The target was the SpoIIIAH-like family protein of Calditerricola satsumensis.

Target sequence: MREEMRARQHEELLDVLASAEASAEAVAEAKKKLDALEDAASAEMQLEELIKAEGYADAVVMQQNGRVNVVVKAAELKPDQVLAIIHLVSNHLNISGRDVTVSFKP

Starting nanobody, numbered sequentially along the chain: QVQLVESGGGLVQSGDSLRLSCTASGRDFKTLAIGWYRQAPGKRRELVADILYDGHTHYADSVKGRFTISRDNTKDTVYLQMNSLKPEDTAVYYCNALNLVTQEEYWGKGTQVTVSS

The two are predicted to dock like this:
């Protein structure tokens, strides 16, 4: 679902960039939005790899509306594990730890 | 249960400095993100800065380079050093603590900061 929505958004922005009739302002705005989508996807992939490197079998990082949700594959998370993930994500994205939510799924 | 006690607000002139303090009492100080929100009349409350137990900081863009947040874990106290104050910094400043594990949130009573031109 998230990947399909982002792929559709990505395609729509590429269509604006390819349009011979789009204004310079529309092209510039579409380019800016496209760069932001690519940056978000890259950052999520990087964070997922960093979290898995801490010993988790799988991790999903989802950015939405200035917040970040992290789901890790684990039977449980201890407080120190939650804090470590929050510190990793907030430092990598340069956001407040308040905007990071961590949960787990067996 | 966490209680937050603020101090340090007041009336100052543009260009002046002011230091706010917030002392936390209770449990789970290590899991608290402690920081400051502010609310000017007619505006939404906004996060100014916060700091985690391990020293990681985050600042709103409007205060970067002028404000510094720090944390003394031996006194369970967080400080906000506000330099080069501007009239637009005028607001009620609230200490806030969020338990990052339980998501319990705690608020101070707020302290008025007024910056005259």
């Amino acid at each position: 679902m998230r990947e399909e929505m982002r792929a559709r958004q990505h395609e729509e922005l590429l269509d604006v960039l390819a349009s011979a009739e789009a204004s310079a302002e529309a092209v510039a705005e579409a380019k800016k939005k496209l760069d932001a989508l690519e940056d978000a996807a890259s950052a999520e992939m990087q964070l997922e790899e960093l979290i898995k490197a801490e010993g988790y079998a799988d991790a999903v990082v989802m950015q939405q509306n200035g917040r970040v949700n992290v789901v890790v594959k684990a039977a449980e998370l201890k407080p120190d594990q939650v804090l470590a993930i929050i510190h990793l994500v907030s430092n990598h994205l340069n956001i407040s730890g308040r905007d990071v939510t961590v949960s787990f799924k067996p | 249960q966490v209680q937050l006690v603020e101090s340090g607000g007041g009336l100052v002139q543009s260009g002046d400095s002011l230091r706010l303090s917030c002392t936390a009492s209770g449990r789970d100080f290590k899991t608290l993100a402690i920081g400051w929100y502010r609310q000017a009349p007619g505006k939404r409350r906004e996060l100014v800065a916060d700091i985690l137990y391990d020293g990681h900081t985050h600042y709103a863009d409007s205060v970067k380079g002028r404000f510094t947040i720090s944390r003394d874990n031996t006194k369970d106290t967080v400080y906000l050093q506000m330099n080069s104050l501007k009239p637009e910094d005028t607001a009620v400043y609230y200490c806030n603590a969020l338990n990052l594990v339980t998501q319990e949130e705690y608020w101070g009573k707020g302290t008025q900061v007024t910056v005259s031109s």

Every structure and every verdict on binding here came from prediction, and none from measurement.

The first mutant changed the binder's CDR3: Ala97 to Asp, Leu98 to Phe and Val101 to Ala. Ala97 had grazed the target's Arg98, Leu98 had rested against that arginine, and Val101 had met the target's Pro79, Val82 and Leu83. In silico, the mutant fell far short of the starting design, which remained the incumbent. No reliable pose emerged. Shrinking the valine may have cost hydrophobic contact, but any of the replacements could have been responsible.

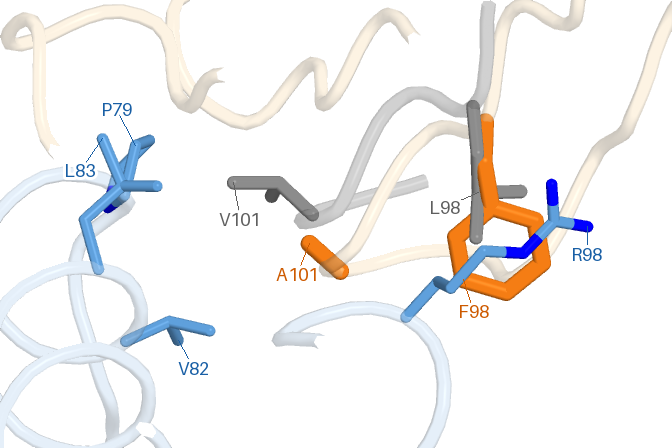
Val101 to Ala and Leu98 to Phe near the target's Pro79, Val82, Leu83 and Arg98, with old side chains gray, new ones orange and target residues blue. Only one of the repeated predictions is pictured each time, with dashes for its possible hydrogen bonds; the text goes by what most predictions agree on, which may be fewer bonds.

Next came Gly35 to Asp in CDR1, where the glycine had only brushed the target's Arg98. This was expected to hurt, and it was dropped. Asp35 and the binder's Glu105 formed salt bridges with the arginine, while the binder's Asp50 and Leu47 lost touch with it. The added acid apparently displaced existing partners, so a new salt bridge was no guarantee of a gain.

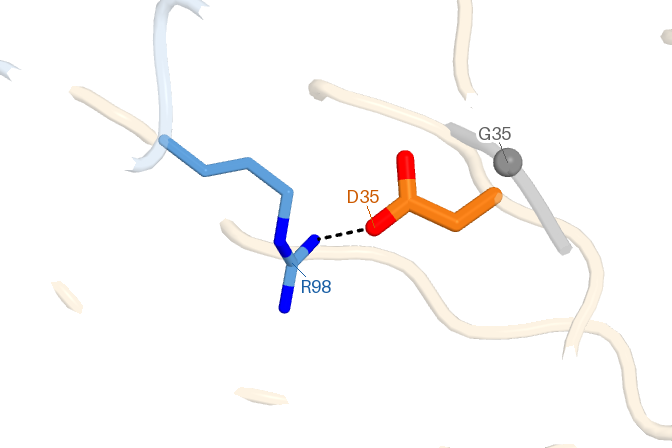
Gly35 to Asp beside the target's Arg98.

Another mutant combined Ala33 to Gln in CDR1, His56 to Gln in CDR2 and Val101 to Trp. Ala33 had made a backbone hydrogen bond with the target's Arg98, His56 had lain against its Asn91, and Val101 had covered the patch around its Pro79. The mutant underperformed in silico. Gln33 hydrogen-bonded to the target's Ser96 and the backbone just beyond, Gln56 to the backbone of its His87 and Asn91, and Trp101 left its Leu83 for Leu77 and Lys78. The arginine again traded Asp50 for Glu105. These contacts did not explain the decline.

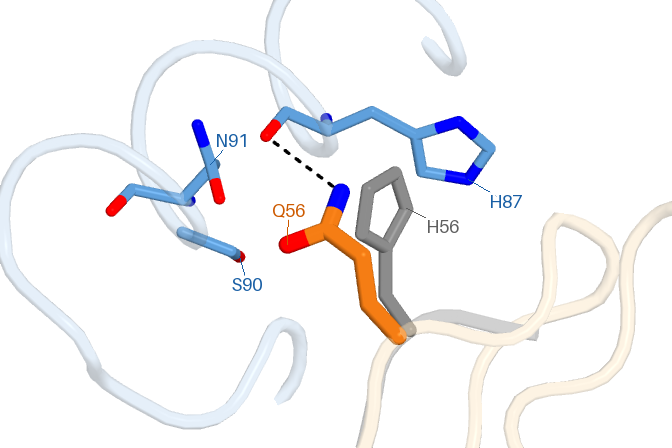
His56 to Gln among the target's His87, Ser90 and Asn91.

Asp54 to His in CDR2 was then joined by Leu98 to Trp and Leu100 to Tyr in CDR3. The aspartate had hydrogen-bonded to the target's His87, Leu98 had flanked its Arg98, and Leu100 had touched its Leu83 and Ile86. A much weaker binder was expected, and the complex could not be modelled with confidence. Aromatic rings may have been too bulky for the space the leucines had filled.

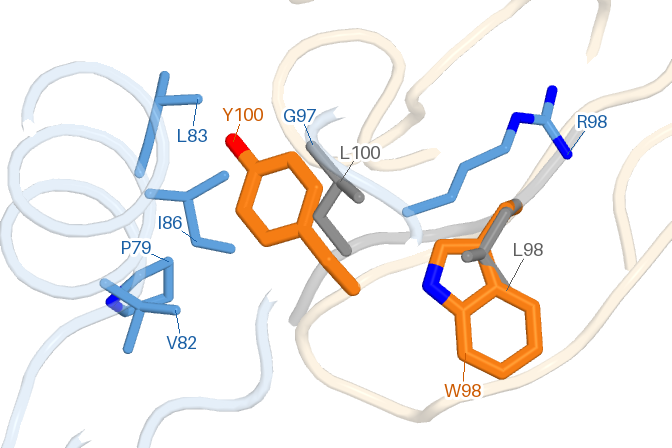
Leu100 to Tyr and Leu98 to Trp, with the target's Pro79, Val82, Leu83, Ile86, Gly97 and Arg98.

The following mutant carried Leu52 to Tyr in CDR2, with Leu98 to Arg and Glu105 to Gln in CDR3. Leu52 had leaned on the target's His87, Leu98 on its Arg98, and Glu105 had just reached that arginine. The combination underperformed badly in silico and gave no trustworthy pose. Adding a positive charge near the target's arginine while removing a negative one plausibly caused repulsion, though the tyrosine could also have contributed.

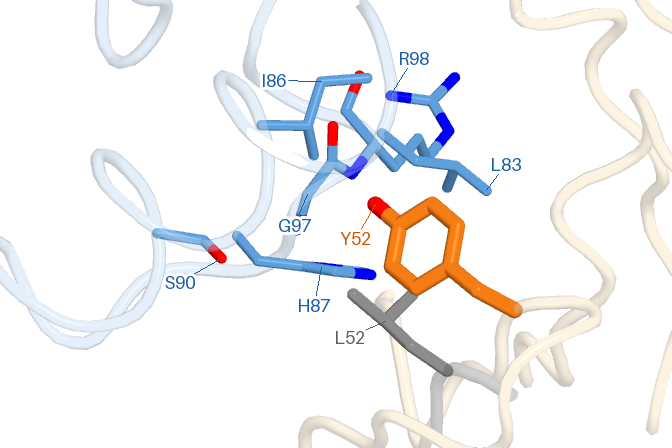
Leu52 to Tyr near the target's Ile86, His87, Ser90 and Gly97.

Lys30 to Phe in CDR1 came with Leu98 to Ile and Leu100 to Ile. The lysine had formed a salt bridge with the target's Asp80, and the leucines had contacted its Arg98, Leu83 and Ile86. These replacements were expected to hurt severely, and the binder's placement became uncertain. Phenylalanine could not supply the salt bridge, and isoleucine, which branches closer to the backbone than leucine, may have fitted differently.

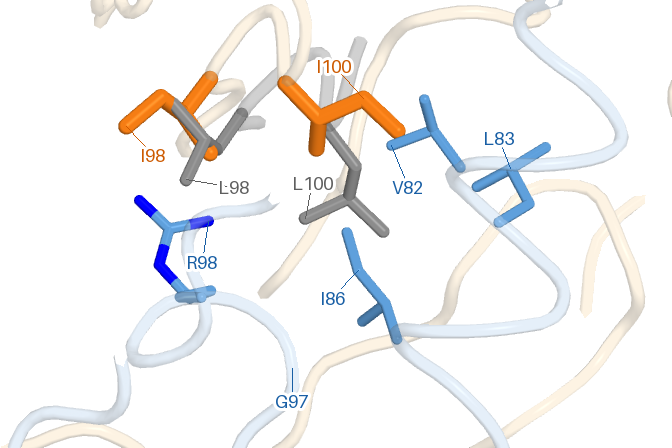
Leu100 to Ile and Leu98 to Ile, with the target's Val82, Leu83, Ile86, Gly97 and Arg98.

Asp54 to Leu was tried alone, replacing the CDR2 residue that had touched and hydrogen-bonded to the target's His87. The mutant outperformed the starting design in silico and became the incumbent. Leu54 made only glancing contact with the histidine, so direct contacts did not account for the gain. Perhaps the aspartate's hydrogen bond had not repaid the cost of drawing a charge out of water.

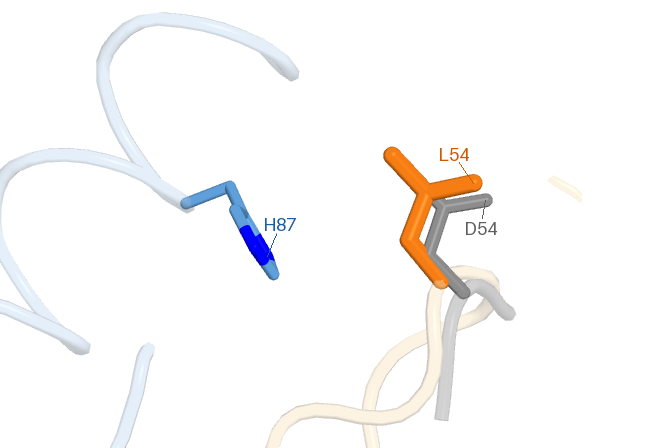
Asp54 to Leu beside the target's His87.

With Leu54 in place, His56 to Phe followed. The histidine had by then been hydrogen-bonding to the backbone of the target's Ser90 and Ile95 and resting on its Ser90 and Asn91. This mutant was expected to be a weaker binder and was set aside. Phe56 lay against the target's His87 and Asn91, but its ring had no polar atoms to offer the backbone, which probably explained the loss.

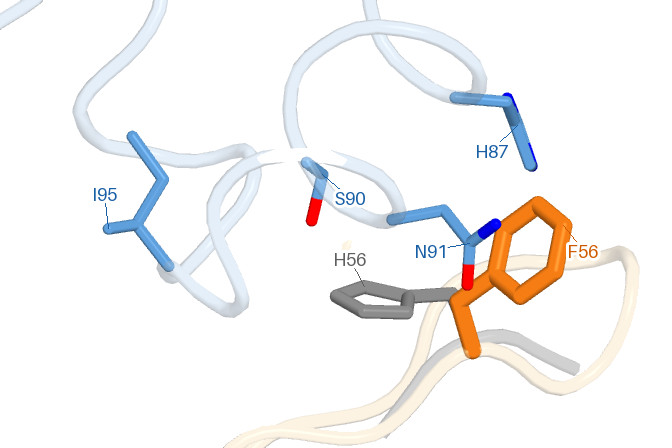
His56 to Phe among the target's His87, Ser90, Asn91 and Ile95.

In CDR1, Thr31 to Tyr replaced a residue that had scarcely reached the target's Leu83. The mutant ran level with the incumbent in silico and was not retained. Tyr31 settled against the target's Pro79 and Leu83 and hydrogen-bonded to its Asp80. However, the binder's Leu100 and Val101 both lost Leu83, so gains and losses may have cancelled.

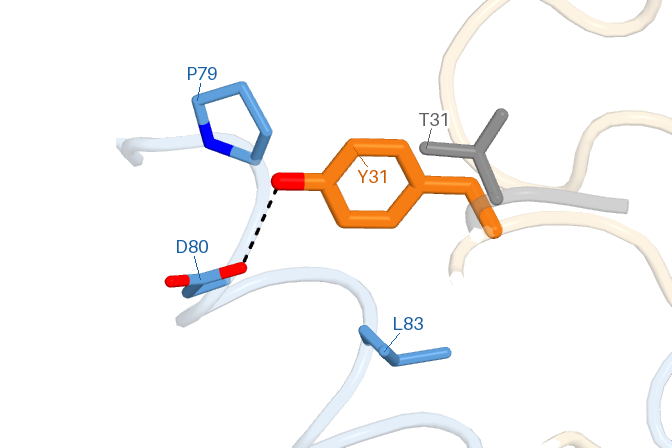
Thr31 to Tyr with the target's Pro79, Asp80 and Leu83.

Back in CDR3, a mutant combined Asn96 to Trp, Leu98 to Trp and Leu100 to Ser. Asn96 had hydrogen-bonded to the target's Arg98, Leu98 had lain alongside it, and Leu100 had met the target's Leu83. This was expected to be a far weaker binder. The nanobody moved to a different pose, with the new residues against the target's Arg2, Met5, Arg6 and Gln9. The rebuilt loop presumably no longer matched the original site.

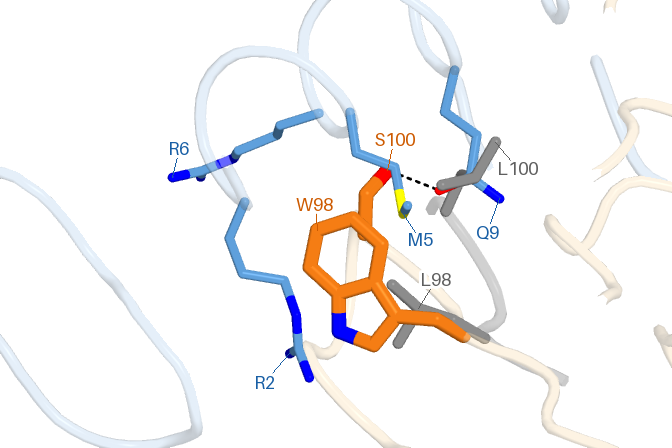
Leu100 to Ser and Leu98 to Trp near the target's Arg2, Met5, Arg6 and Gln9, with the old binder superimposed on the new pose.

Ala33 to Asp, Leu52 to Lys and Leu54 to Phe were made together. Ala33 had touched the target's Arg98 and made a backbone hydrogen bond with it, Leu52 had sat on its Gly97, and Leu54 had skimmed its His87. The mutant underperformed by a wide margin in silico, with no dependable pose. Burying new charges where nonpolar side chains had been was one possible cause.

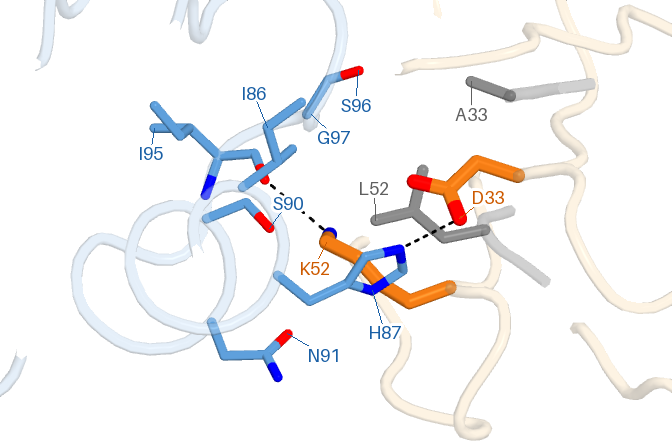
Leu52 to Lys and Ala33 to Asp, with the target's Ile86, His87, Ser90 and Asn91 and its loop from Ile95 to Gly97.

Thr31 to Leu revisited the threonine at the fringe of the target's Leu83. It was expected neither to help nor to hurt, and the incumbent stayed. Leu31 gained contact with Leu83 as the binder's Val101 lost it. As with tyrosine, the larger side chain seemed to take over a contact from CDR3.

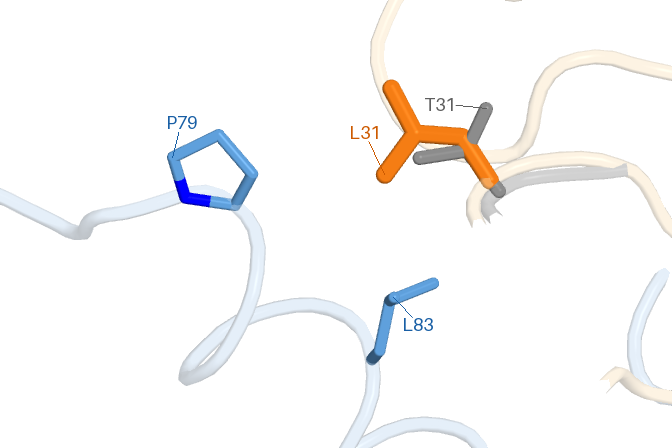
Thr31 to Leu near the target's Pro79 and Leu83.

The next mutant brought together Asp50 to Ser and His58 to Tyr in CDR2 with Ala97 to Leu. Asp50 had hydrogen-bonded to the target's Ser96 and paired with its Arg98, His58 had covered its Ile95 and Ser96, and Ala97 had lightly touched the arginine. Binding was expected to be much weaker, and no convincing pose was found. Losing the aspartate may have loosened the hold on this target loop, although either larger residue could also have crowded the fit.

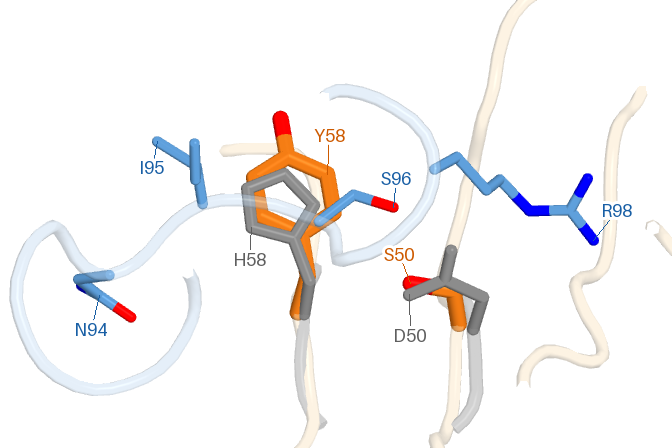
His58 to Tyr and Asp50 to Ser near the target's Asn94, Ile95, Ser96 and Arg98, with the mutant superimposed on the earlier design's pose.

Thr31 to Tyr returned alongside Ala33 to Leu and His56 to Asn. The threonine had grazed the target's Leu83, the alanine had met its Arg98, and the histidine had bonded to the backbone of its Ser90 and Ile95. In silico the mutant roughly matched the incumbent, which kept its place. Tyr31 repeated its earlier contacts, Leu33 lay on the target's Gly97 and Arg98, and Asn56 bonded to the backbone of its His87 instead. The arginine exchanged the binder's Leu47 and Asp50 for Tyr37 and Glu105. Added nonpolar contact may have offset the loss of the histidine's bonds.

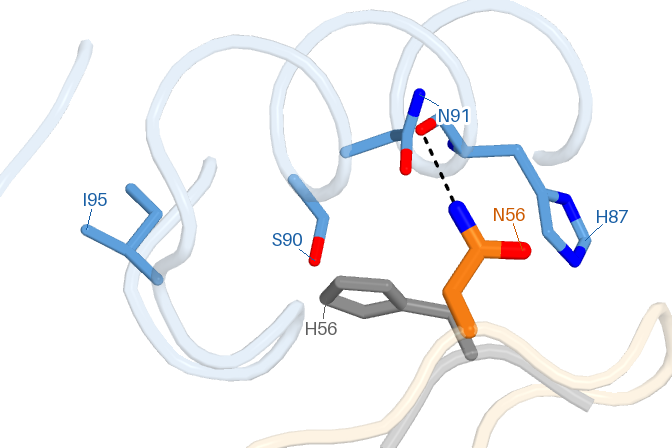
His56 to Asn among the target's His87, Ser90, Asn91 and Ile95.

A related mutant used Thr31 to Tyr, Ala33 to Leu and Val101 to Ile. The threonine and alanine had contacted the target's Leu83 and Arg98 as before, and the valine its Pro79 and Leu83. This was expected to be a stronger binder, and it became the incumbent with all three replacements carried forward. Tyr31 engaged the target's Pro79, Asp80 and Leu83, Leu33 covered its Gly97 and Arg98, and Ile101 met its Pro79 and Val82. The binder's Leu52 shifted onto the target's Ile86, while Tyr37 and Glu105 again took up the arginine. Compared with the previous mutant, keeping His56, adding Ile101 or both could have made the difference.

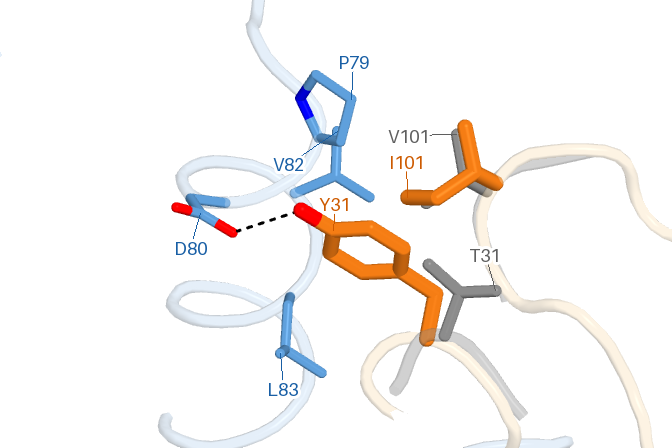
Val101 to Ile and Thr31 to Tyr with the target's Pro79, Asp80, Val82 and Leu83.

On that background came Lys30 to Ser, Leu52 to Ser and Glu105 to Gln. Lys30 had paired with the target's Asp80 and touched its Leu83, Leu52 had rested on its Ile86 and His87, and Glu105 had paired with its Arg98. The set was expected to hurt greatly and was discarded. Each new residue made only faint contact, and the binder's Tyr31 and His56 lost their bonds to the target's Asp80 and Ile95, respectively. Asp50 regained the arginine, but apparently could not make up for the lost charge pairs and hydrophobic contact.

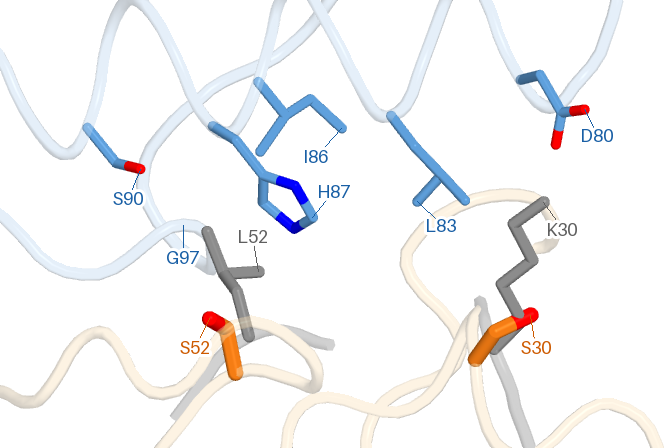
Leu52 to Ser and Lys30 to Ser, with the target's Asp80, Leu83, Ile86, His87, Ser90 and Gly97.

Leu100 to Val shortened the CDR3 side chain resting on the target's Ile86. Little change in binding was expected, and the incumbent stood. Val100 still reached Ile86, and the binder's His56 gained a hydrogen bond to the target's Asn91. The smaller aliphatic residue seemed sufficient for this contact.

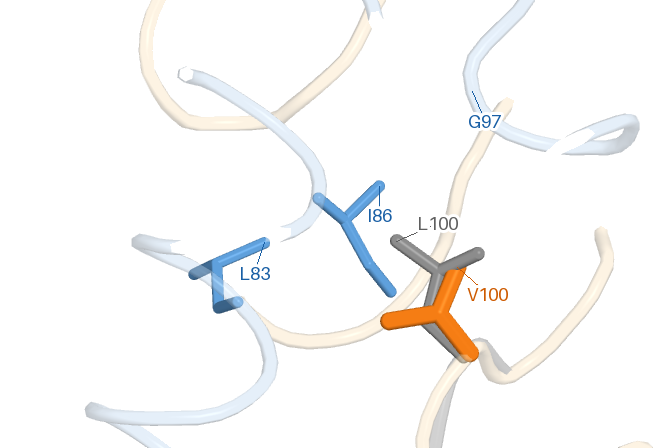
Leu100 to Val near the target's Leu83, Ile86 and Gly97.

The best design overall therefore carried Thr31 to Tyr, Ala33 to Leu, Asp54 to Leu and Val101 to Ile. It far outperformed the starting nanobody in silico, though its interface was predicted with only moderate confidence.

Its sequence was: QVQLVESGGGLVQSGDSLRLSCTASGRDFKYLLIGWYRQAPGKRRELVADILYLGHTHYADSVKGRFTISRDNTKDTVYLQMNSLKPEDTAVYYCNALNLITQEEYWGKGTQVTVSS

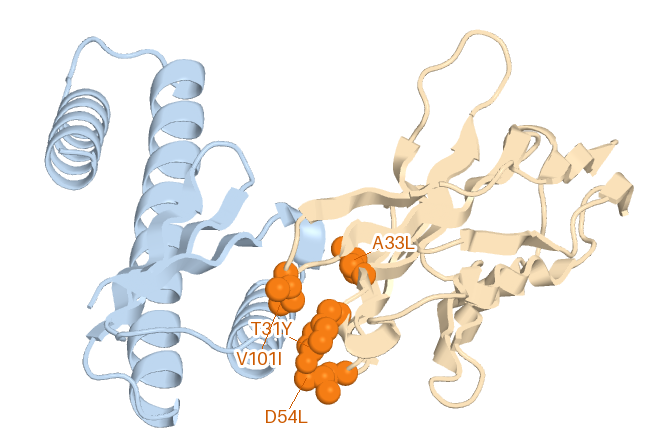
The whole final complex, with the target pale blue, the binder pale orange and side chains that differ from the start as orange spheres.

The predictions favored nonpolar cover for the target's helical face from Pro79 to His87, supplied by the binder's Tyr31, Leu52, Leu54, Leu100 and Ile101, with Lys30 paired to the target's Asp80. Leucine was preferred to aspartate at binder position 54, and valine could substitute at 100. Along the target's Ser90 to Ser96, they favored polar partners: His56 for the backbone, Asp50 for the serine and His58 lying alongside. The target's Arg98 was best served by Leu33 and Leu98 against it, hydrogen bonds from Tyr37 and Asn96, and a salt bridge from Glu105.

The predictions argued against an extra acid at binder position 35 and a purely nonpolar ring at 56. Every mutant that replaced the binder's Lys30, Leu52, Ala97, Leu98 or Glu105 also fared far worse, so keeping those residues looked prudent, although none was changed on its own.